Mutating a nanobody against a Halobacteriales DUF7344 domain

The surface this nanobody covered on the DUF7344 domain-containing protein from Halobacteriales was mostly helical, with some adjoining loops. It mixed exposed aromatic and aliphatic side chains with charged ones. All structures and outcomes here are computed predictions, and none was tested experimentally.

Target sequence: MKNGVADGRADDSRAVPSPRDSESEAPPLSEDNLFDALSSKRGRYVLLALRRADGPVEIDDLVETVASWETGKPIDLVSQDHRKRVLTSLRHSQLPKLAMMGLIEYDETTVERDSYAEQADPYLDIAAARDQNVDL

Starting nanobody: QVQLVESGGGLVQPGGSLRLSCAASRSISDFFAMGWYRQAPGKERESVASHIIFRPPYYADSVKGRFTISRDNAKNTVYLQMNSLKPEDTAVYYCTTILGVRRPTSWGQGTQVTVSS

Here is the predicted structure of the unmutated complex.
């Protein structure tokens, strides 16, 4: 977090970075933060759903998707009670955590991927490939 | 829209085996939840097995240990291996995808499995 090319002191937080056009220069997420973000099955479902959607998703649509994947039921067959439990969980736990890590941003109605989301993608790919390509 | 075609059904003796296939008209690599349902005459459609990302496959208690769901993304196909078949397994078997994010659930036309001596 430094302005321009000015060198920091022993304390490295003196510079305000200029606006950047390239996300490739963002610092990597720590492994601890990545593993924490990916520790929740609902959190992984959120990240996969948003990547698949390629853009902002209404929270109600996200809830339906997560509830459907959790139960293995088509969206039409997911109970209203289960949908309410997922909504409560996403709003209280998964969405705030993922937003704090810079993986998503959200408001009262929509969710979308944020600047750090691509750094989680390789780990999600490994987890998904293990589940889909392994004899279970 | 994805088209799903089930095959592999037929008449089999009790104790026999069948392998059902569900061929998709497009890549299934991003279908994170797929499953098999069945419907016997006069009964409601029931879940048999589901392959869902980030969890072990689900199996109905009545088929656990006898049936195995699997998928082959390179062939765009989901399978149901059915061993030790019983007369109560007689039903029309349906494959389905759960695409998520307000996409319609796709169902195949079904394949008949009859277990009879």
């Amino acid at each position: 977090m430094k302005n321009g090319v000015a060198d920091g002191r022993a304390d490295d937080s003196r510079a305000v970075p200029s606006p950047r056009d390239s996300e490739s220069e963002a610092p990597p997420l720590s492994e601890d933060n990545l593993f924490d973000a990916l520790s929740s099955k609902r959190g992984r479902y959120v990240l996969l759903a948003l990547r698949r959607a390629d853009g902002p998703v209404e929270i109600d649509d996200l809830v339906e998707t997560v509830a459907s994947w959790e139960t293995g039921k088509p969206i039409d067959l997911v109970s209203q009670d289960h949908r309410k439990r997922v909504l409560t969980s996403l709003r209280h736990s998964q969405l705030p955590k993922l937003a704090m890590m810079g993986l998503i941003e959200y408001d009262e109605t929509t969710v979308e991927r944020d600047s750090y989301a691509e750094q989680a993608d390789p780990y999600l790919d490994i987890a998904a490939a293990r589940d889909q390509n392994v004899d279970l | 829209q994805v088209q799903l075609v089930e095959s592999g059904g037929g008449l089999v003796q009790p104790g026999g085996s069948l392998r059902l296939s569900c061929a998709a008209s497009r890549s299934i690599s991003d279908f994170f939840a797929m499953g098999w349902y069945r419907q016997a005459p006069g009964k409601e459609r029931e879940s048999v097995a589901s392959h869902i990302i980030f969890r072990p496959p689900y199996y109905a208690d009545s088929v656990k240990g006898r049936f195995t769901i699997s998928r082959d993304n390179a062939k765009n196909t989901v399978y149901l291996q059915m061993n030790s078949l019983k007369p109560e397994d007689t039903a029309v078997y349906y494959c389905t995808t759960i695409l998520g994010v307000r996409r319609p659930t796709s169902w195949g036309q079904g394949t008949q499995v009859t277990v009879s001596s």

Numbering runs sequentially along each chain rather than following an antibody scheme. Every mutation was in the nanobody, and each trial was built on and compared with the best design so far, called the reference.

Trial 1 changed serine 29 to asparagine and aspartate 30 to proline in CDR1, and valine 101 to alanine in CDR3. Ser29 had a backbone hydrogen bond to target Gln132, Asp30 a backbone bond and salt bridge to target Arg52, and Val101 lay against target Val57 and Thr65. The variant was predicted to bind less tightly than the reference. It could not be placed reliably on the target. Proline removes a charge and a backbone NH, and alanine offers less nonpolar surface, so either may have contributed.

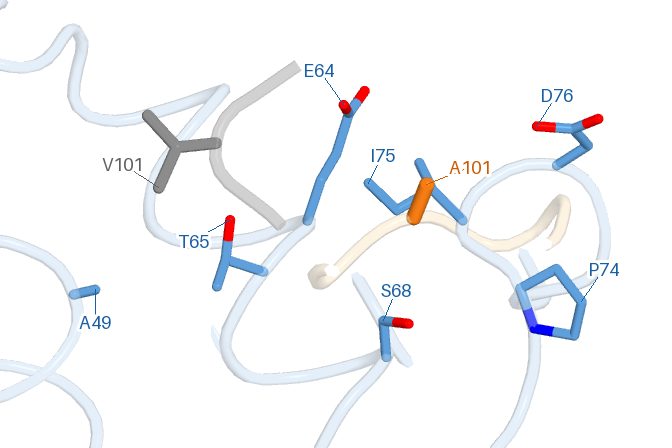
Valine 101 to alanine, overlaid on the reference pose near target Thr65 and Ser68, with the old side chain gray, the new one orange and target residues blue. The close-ups each come from a single predicted structure, whose polar contacts are dashed; the text goes by what most predictions agree on, which may be fewer bonds.

Trial 2 changed isoleucine 52 to phenylalanine in CDR2 and leucine 99 to threonine in CDR3. Ile52 rested against target Tyr45, Trp69 and Gly72, while Leu99 grazed target Arg52 and Trp69. In this variant, the modelled interaction was weakened. No dependable binding position emerged. A rigid ring may have been too bulky at 52, though that mutation was not tried alone.

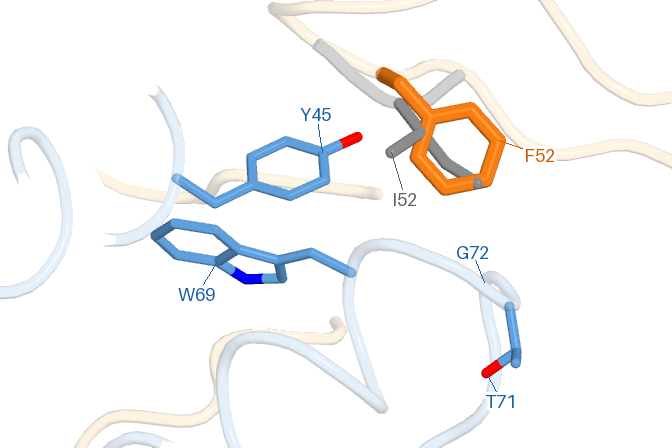
Isoleucine 52 to phenylalanine, overlaid on the reference pose near target Tyr45, Trp69 and Gly72.

Trial 3 changed alanine 33 to glutamine in CDR1, isoleucine 52 to valine, and threonine 105 to asparagine in CDR3. Ala33 brushed target Trp69, Ile52 sat as before, and Thr105 leaned on target Pro74. As a result, predicted affinity was neither gained nor lost. The nanobody shifted: Gln33 reached target Pro74 and hydrogen-bonded to the backbone of target Ile75, Val52 kept only Trp69, and Asn105 made no steady contact. Gains and losses probably offset each other, and the starting design remained the reference.

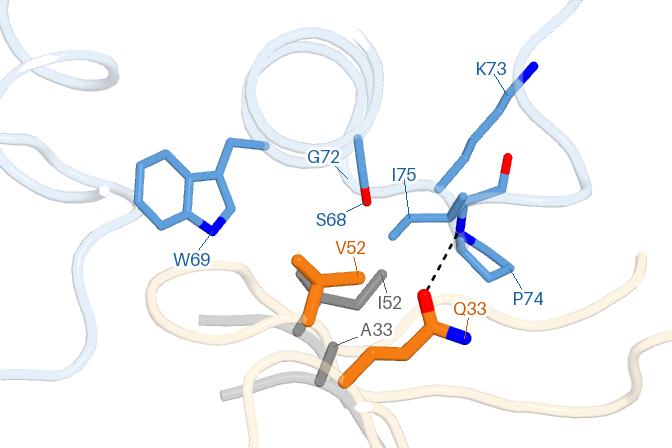
Isoleucine 52 to valine and alanine 33 to glutamine near target Trp69, Pro74 and Ile75, with the old nanobody overlaid on the new pose.

Trial 4 changed isoleucine 53 to proline and phenylalanine 54 to glycine in CDR2, and isoleucine 98 to serine in CDR3. Ile53 and Phe54 together covered target Lys41, Arg44, Tyr45, Leu48, Ala127, Ala128 and Asp131, while Ile98 met target Trp69, Gly72 and Lys73. The mutations compromised predicted affinity. The model found no convincing complex, plausibly because so much nonpolar surface was removed at once.

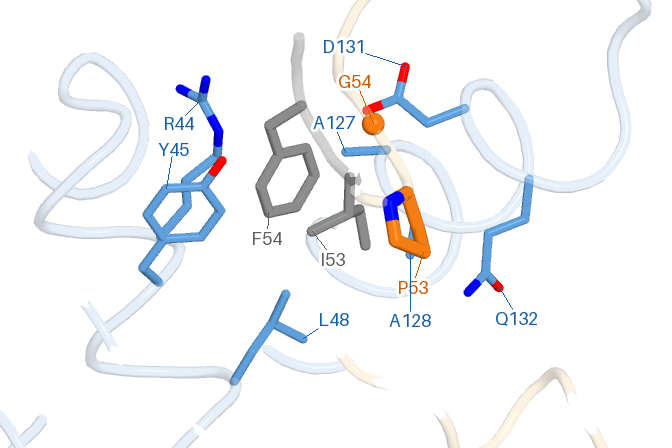
Phenylalanine 54 to glycine and isoleucine 53 to proline, overlaid on the reference pose near target Tyr45, Leu48 and Asp131.

Trial 5 changed isoleucine 53 to leucine, tyrosine 59 to arginine in CDR2, and valine 101 to isoleucine. Ile53 nestled among target Tyr45, Leu48, Ala128 and Asp131, Tyr59 had no steady partner, and Val101 touched target Val57 and Thr65. The computed interaction suffered. The variant's placement was uncertain, leaving no contacts to explain why. Even conservative swaps alter branching and fit, but the new arginine could also have been responsible.

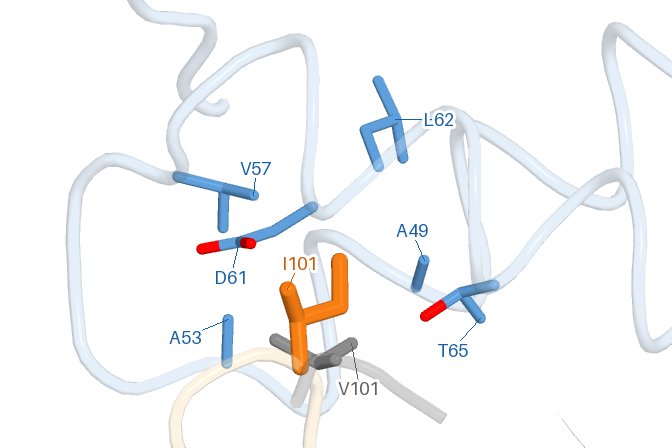
Valine 101 to isoleucine near target Ala49, Val57 and Thr65.

Trial 6 changed serine 29 to arginine and valine 101 to leucine. Ser29 had its backbone bond to target Gln132, and Val101 touched target Val57 and Thr65. The pair seemed to enhance predicted affinity, and this became the reference. Arg29 only skimmed Gln132, whereas Leu101 reached target Ala49, Val57, Asp61 and Leu62 and kept a backbone hydrogen bond to Thr65. Leucine's longer reach into this largely nonpolar pocket was the likelier reason, although neither mutation was isolated.

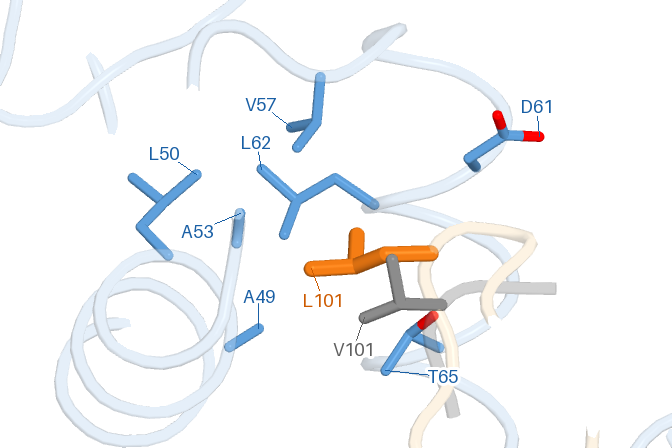
Valine 101 to leucine among target Ala49, Val57, Asp61 and Leu62.

Trial 7 changed phenylalanine 32 to leucine in CDR1 and isoleucine 52 to serine. Phe32 lay against target Leu48, Arg52 and Trp69, and nanobody Ile52 against target Trp69 and Gly72. The variant was expected to bind far less tightly than the reference. It had no trustworthy docked position. Both replacements were smaller, and probably left the target's tryptophan poorly covered.

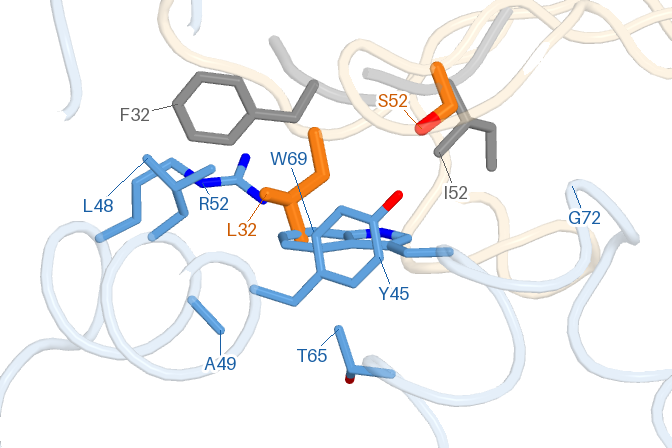
Phenylalanine 32 to leucine and isoleucine 52 to serine, overlaid on the reference pose near target Leu48, Trp69 and Gly72.

Trial 8 changed isoleucine 98 to methionine and arginine 102 to lysine, both in CDR3. In this reference Ile98 only brushed target Trp69, while Arg102 formed a salt bridge with target Asp61. In the variant, the modelled interaction was greatly weakened. No reliable complex was obtained, and the old contacts did not readily explain the drop. Lysine kept the charge, so perhaps the branched isoleucine had helped shape the loop.

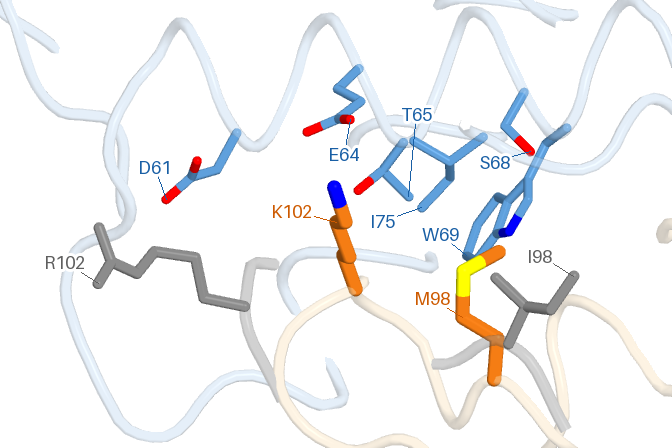
Isoleucine 98 to methionine and arginine 102 to lysine, overlaid on the reference pose near target Asp61 and Trp69.

Trial 9 changed only arginine 102 to isoleucine, replacing the salt-bridge partner of target Asp61. As a result, predicted affinity stayed about level. Ile102 settled against target Val57, Asp61, Leu62 and Thr65, while nanobody Leu101 lost Val57. The neighbors may simply have traded places on one patch. The mutation was not kept.

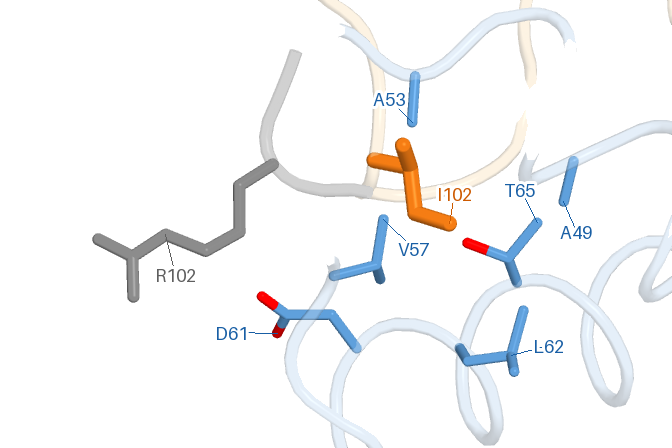
Arginine 102 to isoleucine near target Val57, Asp61, Leu62 and Thr65.

Trial 10 changed arginine 102 to serine, again replacing the residue paired with target Asp61. The mutation spared predicted affinity, and the reference stood. Ser102 hydrogen-bonded to Asp61, and nanobody Leu101 lost touch with that aspartate. With both isoleucine and serine tolerated, the salt bridge appeared dispensable, which pointed toward Met98 as the likelier problem in trial 8.

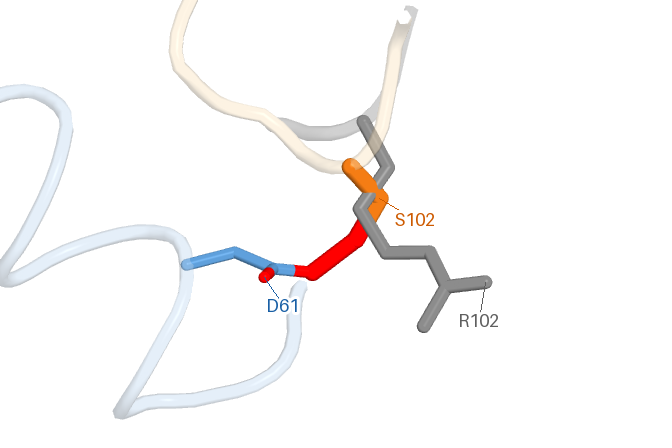
Arginine 102 to serine beside target Asp61.

Trial 11 changed phenylalanine 32 to methionine, serine 50 to aspartate in CDR2, and isoleucine 98 to phenylalanine. Phe32 contacted target Leu48, Arg52 and Trp69, Ser50 grazed target Gly72, and Ile98 grazed Trp69. The computed interaction suffered badly. The model could not settle on a binding position. Losing the ring at 32, putting a charge at the interface edge, or adding bulk at 98 could each have mattered.

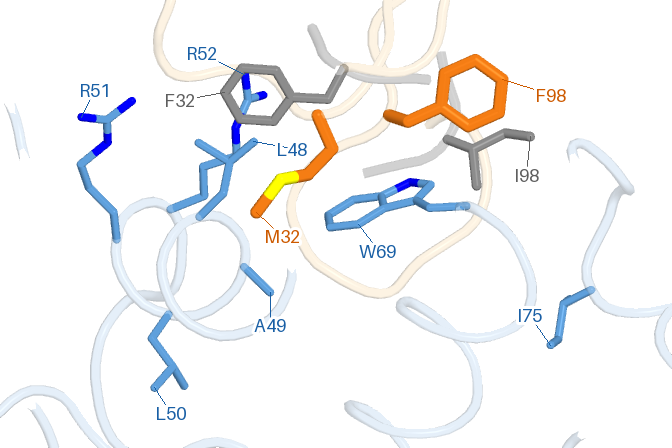
Phenylalanine 32 to methionine and isoleucine 98 to phenylalanine near target Leu48, Arg52 and Trp69.

Trial 12 changed alanine 33 to serine, arginine 55 to threonine in CDR2, and leucine 99 to glutamate. Ala33 rested on target Trp69, Arg55 hydrogen-bonded to the backbone of target Glu70, and Leu99 had a backbone bond to target Arg52. The set seemed to enhance predicted affinity and became the reference. Ser33 and Glu99 kept their predecessors' contacts, while Thr55 hydrogen-bonded to target Lys41. Nanobody Ile52 moved from Trp69 to Glu70, and Ile98 gained target Gly72 and Pro74. A less positive nanobody may have suited the target's Lys41 and Arg52, but no single mutation could be credited.

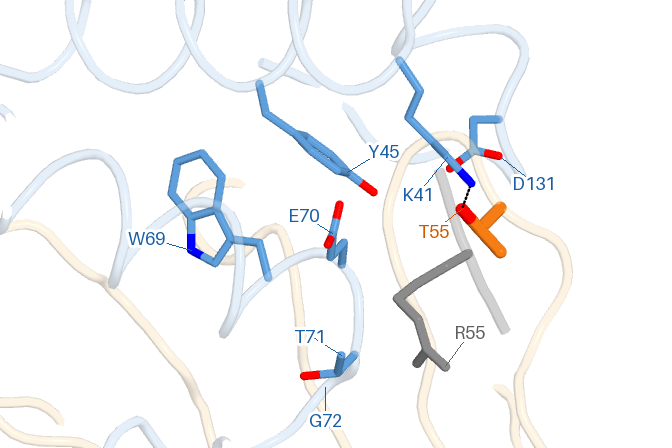
Arginine 55 to threonine near target Lys41, Tyr45 and Glu70.

Trial 13 changed only phenylalanine 31 to isoleucine, at a CDR1 position with no steady target contact. The variant was predicted to bind far more tightly, and it replaced the reference. Ile31 made no steady contact either, but nanobody Ser33 gained a hydrogen bond to the backbone of target Trp69. That alone hardly explained so large an effect; isoleucine may have favored a better-fitting loop conformation.

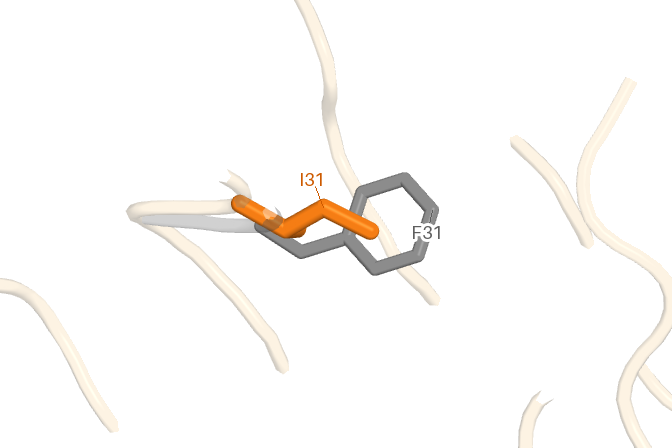
Phenylalanine 31 to isoleucine, with no target residue close enough to be drawn.

Trial 14 changed only phenylalanine 54 to serine. The ring had sat among target Lys41, Arg44, Tyr45, Leu48 and Ala127, with its backbone hydrogen-bonded to target Asp131. In this variant, the modelled interaction was severely weakened. No credible docking remained. Serine could in principle make the same backbone bond, so the missing ring, which had covered nonpolar side chains and the aliphatic stems of lysine and arginine, was the likely cause.

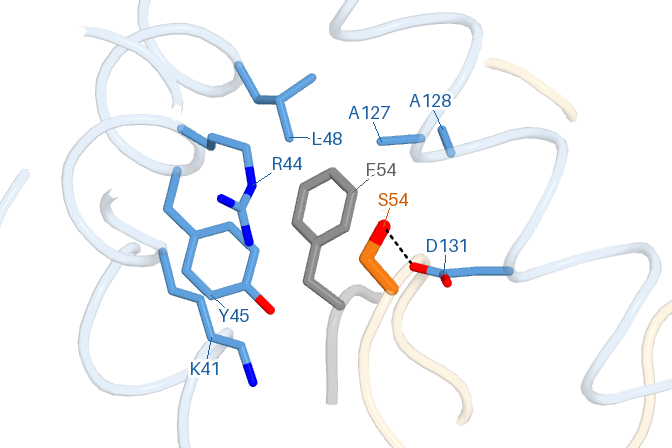
Phenylalanine 54 to serine near target Lys41, Arg44, Tyr45 and Leu48.

Trial 15 changed phenylalanine 32 to methionine, serine 33 to threonine, and threonine 105 to alanine. Phe32 touched target Leu48, Arg52 and Trp69, Ser33 hydrogen-bonded to Trp69, and Thr105 leaned on target Pro74. As a result, much predicted affinity was lost. Met32 kept Leu48 and Trp69 but exchanged Arg52 for target Tyr45, Thr33 met target Gly72 instead of Trp69, and Ala105 had no steady partner. Nanobody Ile52 and Ile53 also shed contacts, suggesting that the disturbance spread into CDR2.

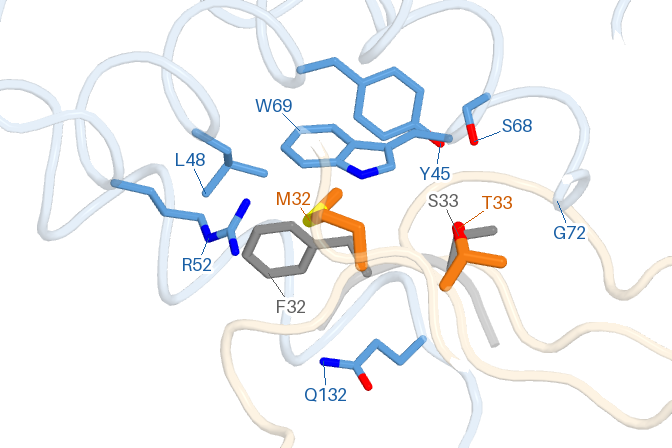
Phenylalanine 32 to methionine and serine 33 to threonine near target Leu48, Arg52, Trp69 and Gly72.

Trial 16 changed aspartate 30 to isoleucine, isoleucine 53 to phenylalanine, and phenylalanine 54 to glutamate. Asp30 had a backbone bond to target Arg52, while Ile53 and Phe54 covered the patch around target Tyr45, Leu48 and Asp131. The mutations sharply compromised predicted affinity. The nanobody shifted, and although Ile30 kept the backbone bond, Phe53 retained only Leu48 and target Ala128, and nanobody Ser33 lost Trp69. Glu54 landed beside Asp131, where like charges probably added repulsion to the loss of the ring.

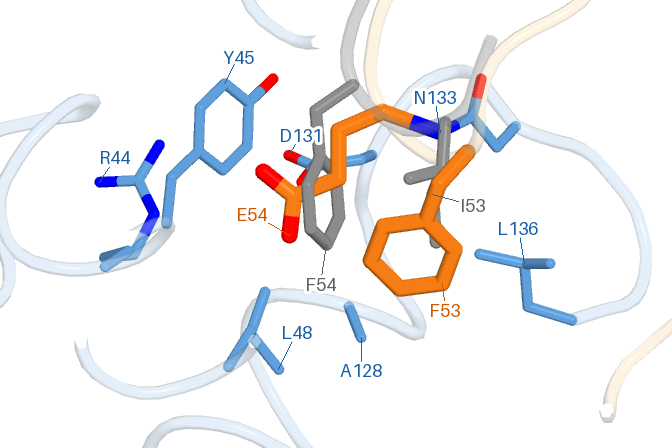
Phenylalanine 54 to glutamate and isoleucine 53 to phenylalanine near target Tyr45, Leu48 and Asp131, with the old nanobody overlaid on the new pose.

Trial 17 changed only isoleucine 53 to methionine. Ile53 fitted against target Tyr45, Leu48, Ala128 and Asp131, with a backbone bond to Tyr45. The computed interaction suffered heavily. Met53 kept that bond but otherwise rested only on Ala128, and nanobody Ser33 lost its bond to target Trp69. Being nonpolar was apparently not enough, and the site seemed to need isoleucine's compact shape.

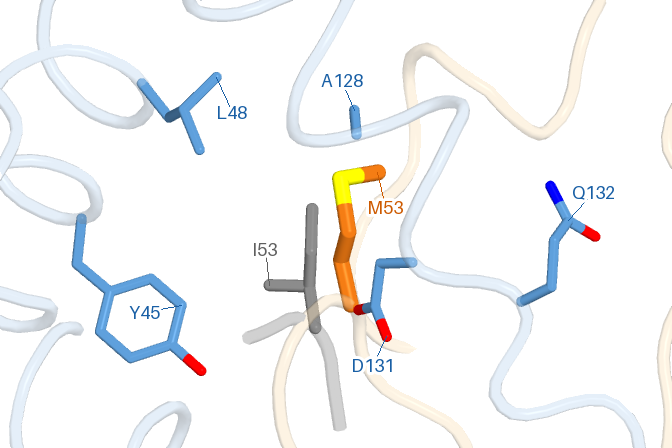
Isoleucine 53 to methionine near target Tyr45, Leu48 and Ala128.

The best design overall was the reference from trial 13, predicted to bind far better than the start and with a confidently modelled interface. It carried Arg29, Ile31, Ser33, Thr55, Glu99 and Leu101.

Final nanobody: QVQLVESGGGLVQPGGSLRLSCAASRSIRDIFSMGWYRQAPGKERESVASHIIFTPPYYADSVKGRFTISRDNAKNTVYLQMNSLKPEDTAVYYCTTIEGLRRPTSWGQGTQVTVSS

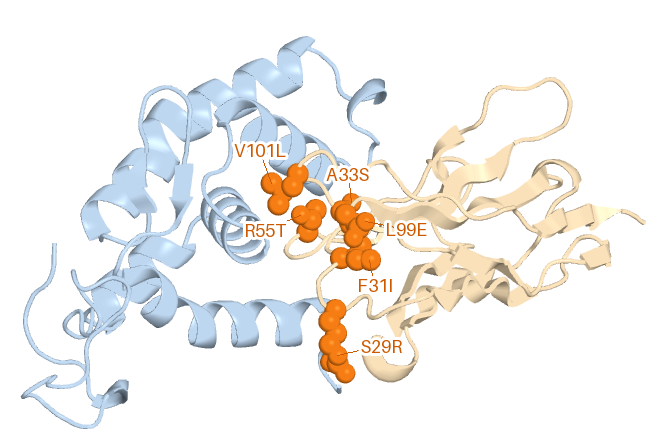
The whole final complex, with the target pale blue, the nanobody pale orange and side chains that differ from the start as orange spheres.

The predictions favored nonpolar side chains of particular shapes. The clearest were nanobody Ile53 and Phe54 on the patch around target Tyr45 and Leu48, each of which proved costly to replace alone. Phe32 and Ile98 against target Trp69 also looked important, though they were only changed in combinations. Position 52 did best with a branched aliphatic residue, and leucine suited 101, beside target Ala49 and Val57.

Around that core, the predictions favored small hydrogen-bonding residues at 33 and 55 together with glutamate at 99, plus isoleucine rather than phenylalanine at the non-contacting position 31. Position 102 accepted arginine, isoleucine or serine. They argued against small or acidic residues at 54, against methionine at 53, and, less certainly, against removing the ring at 32 or replacing the isoleucine at 98.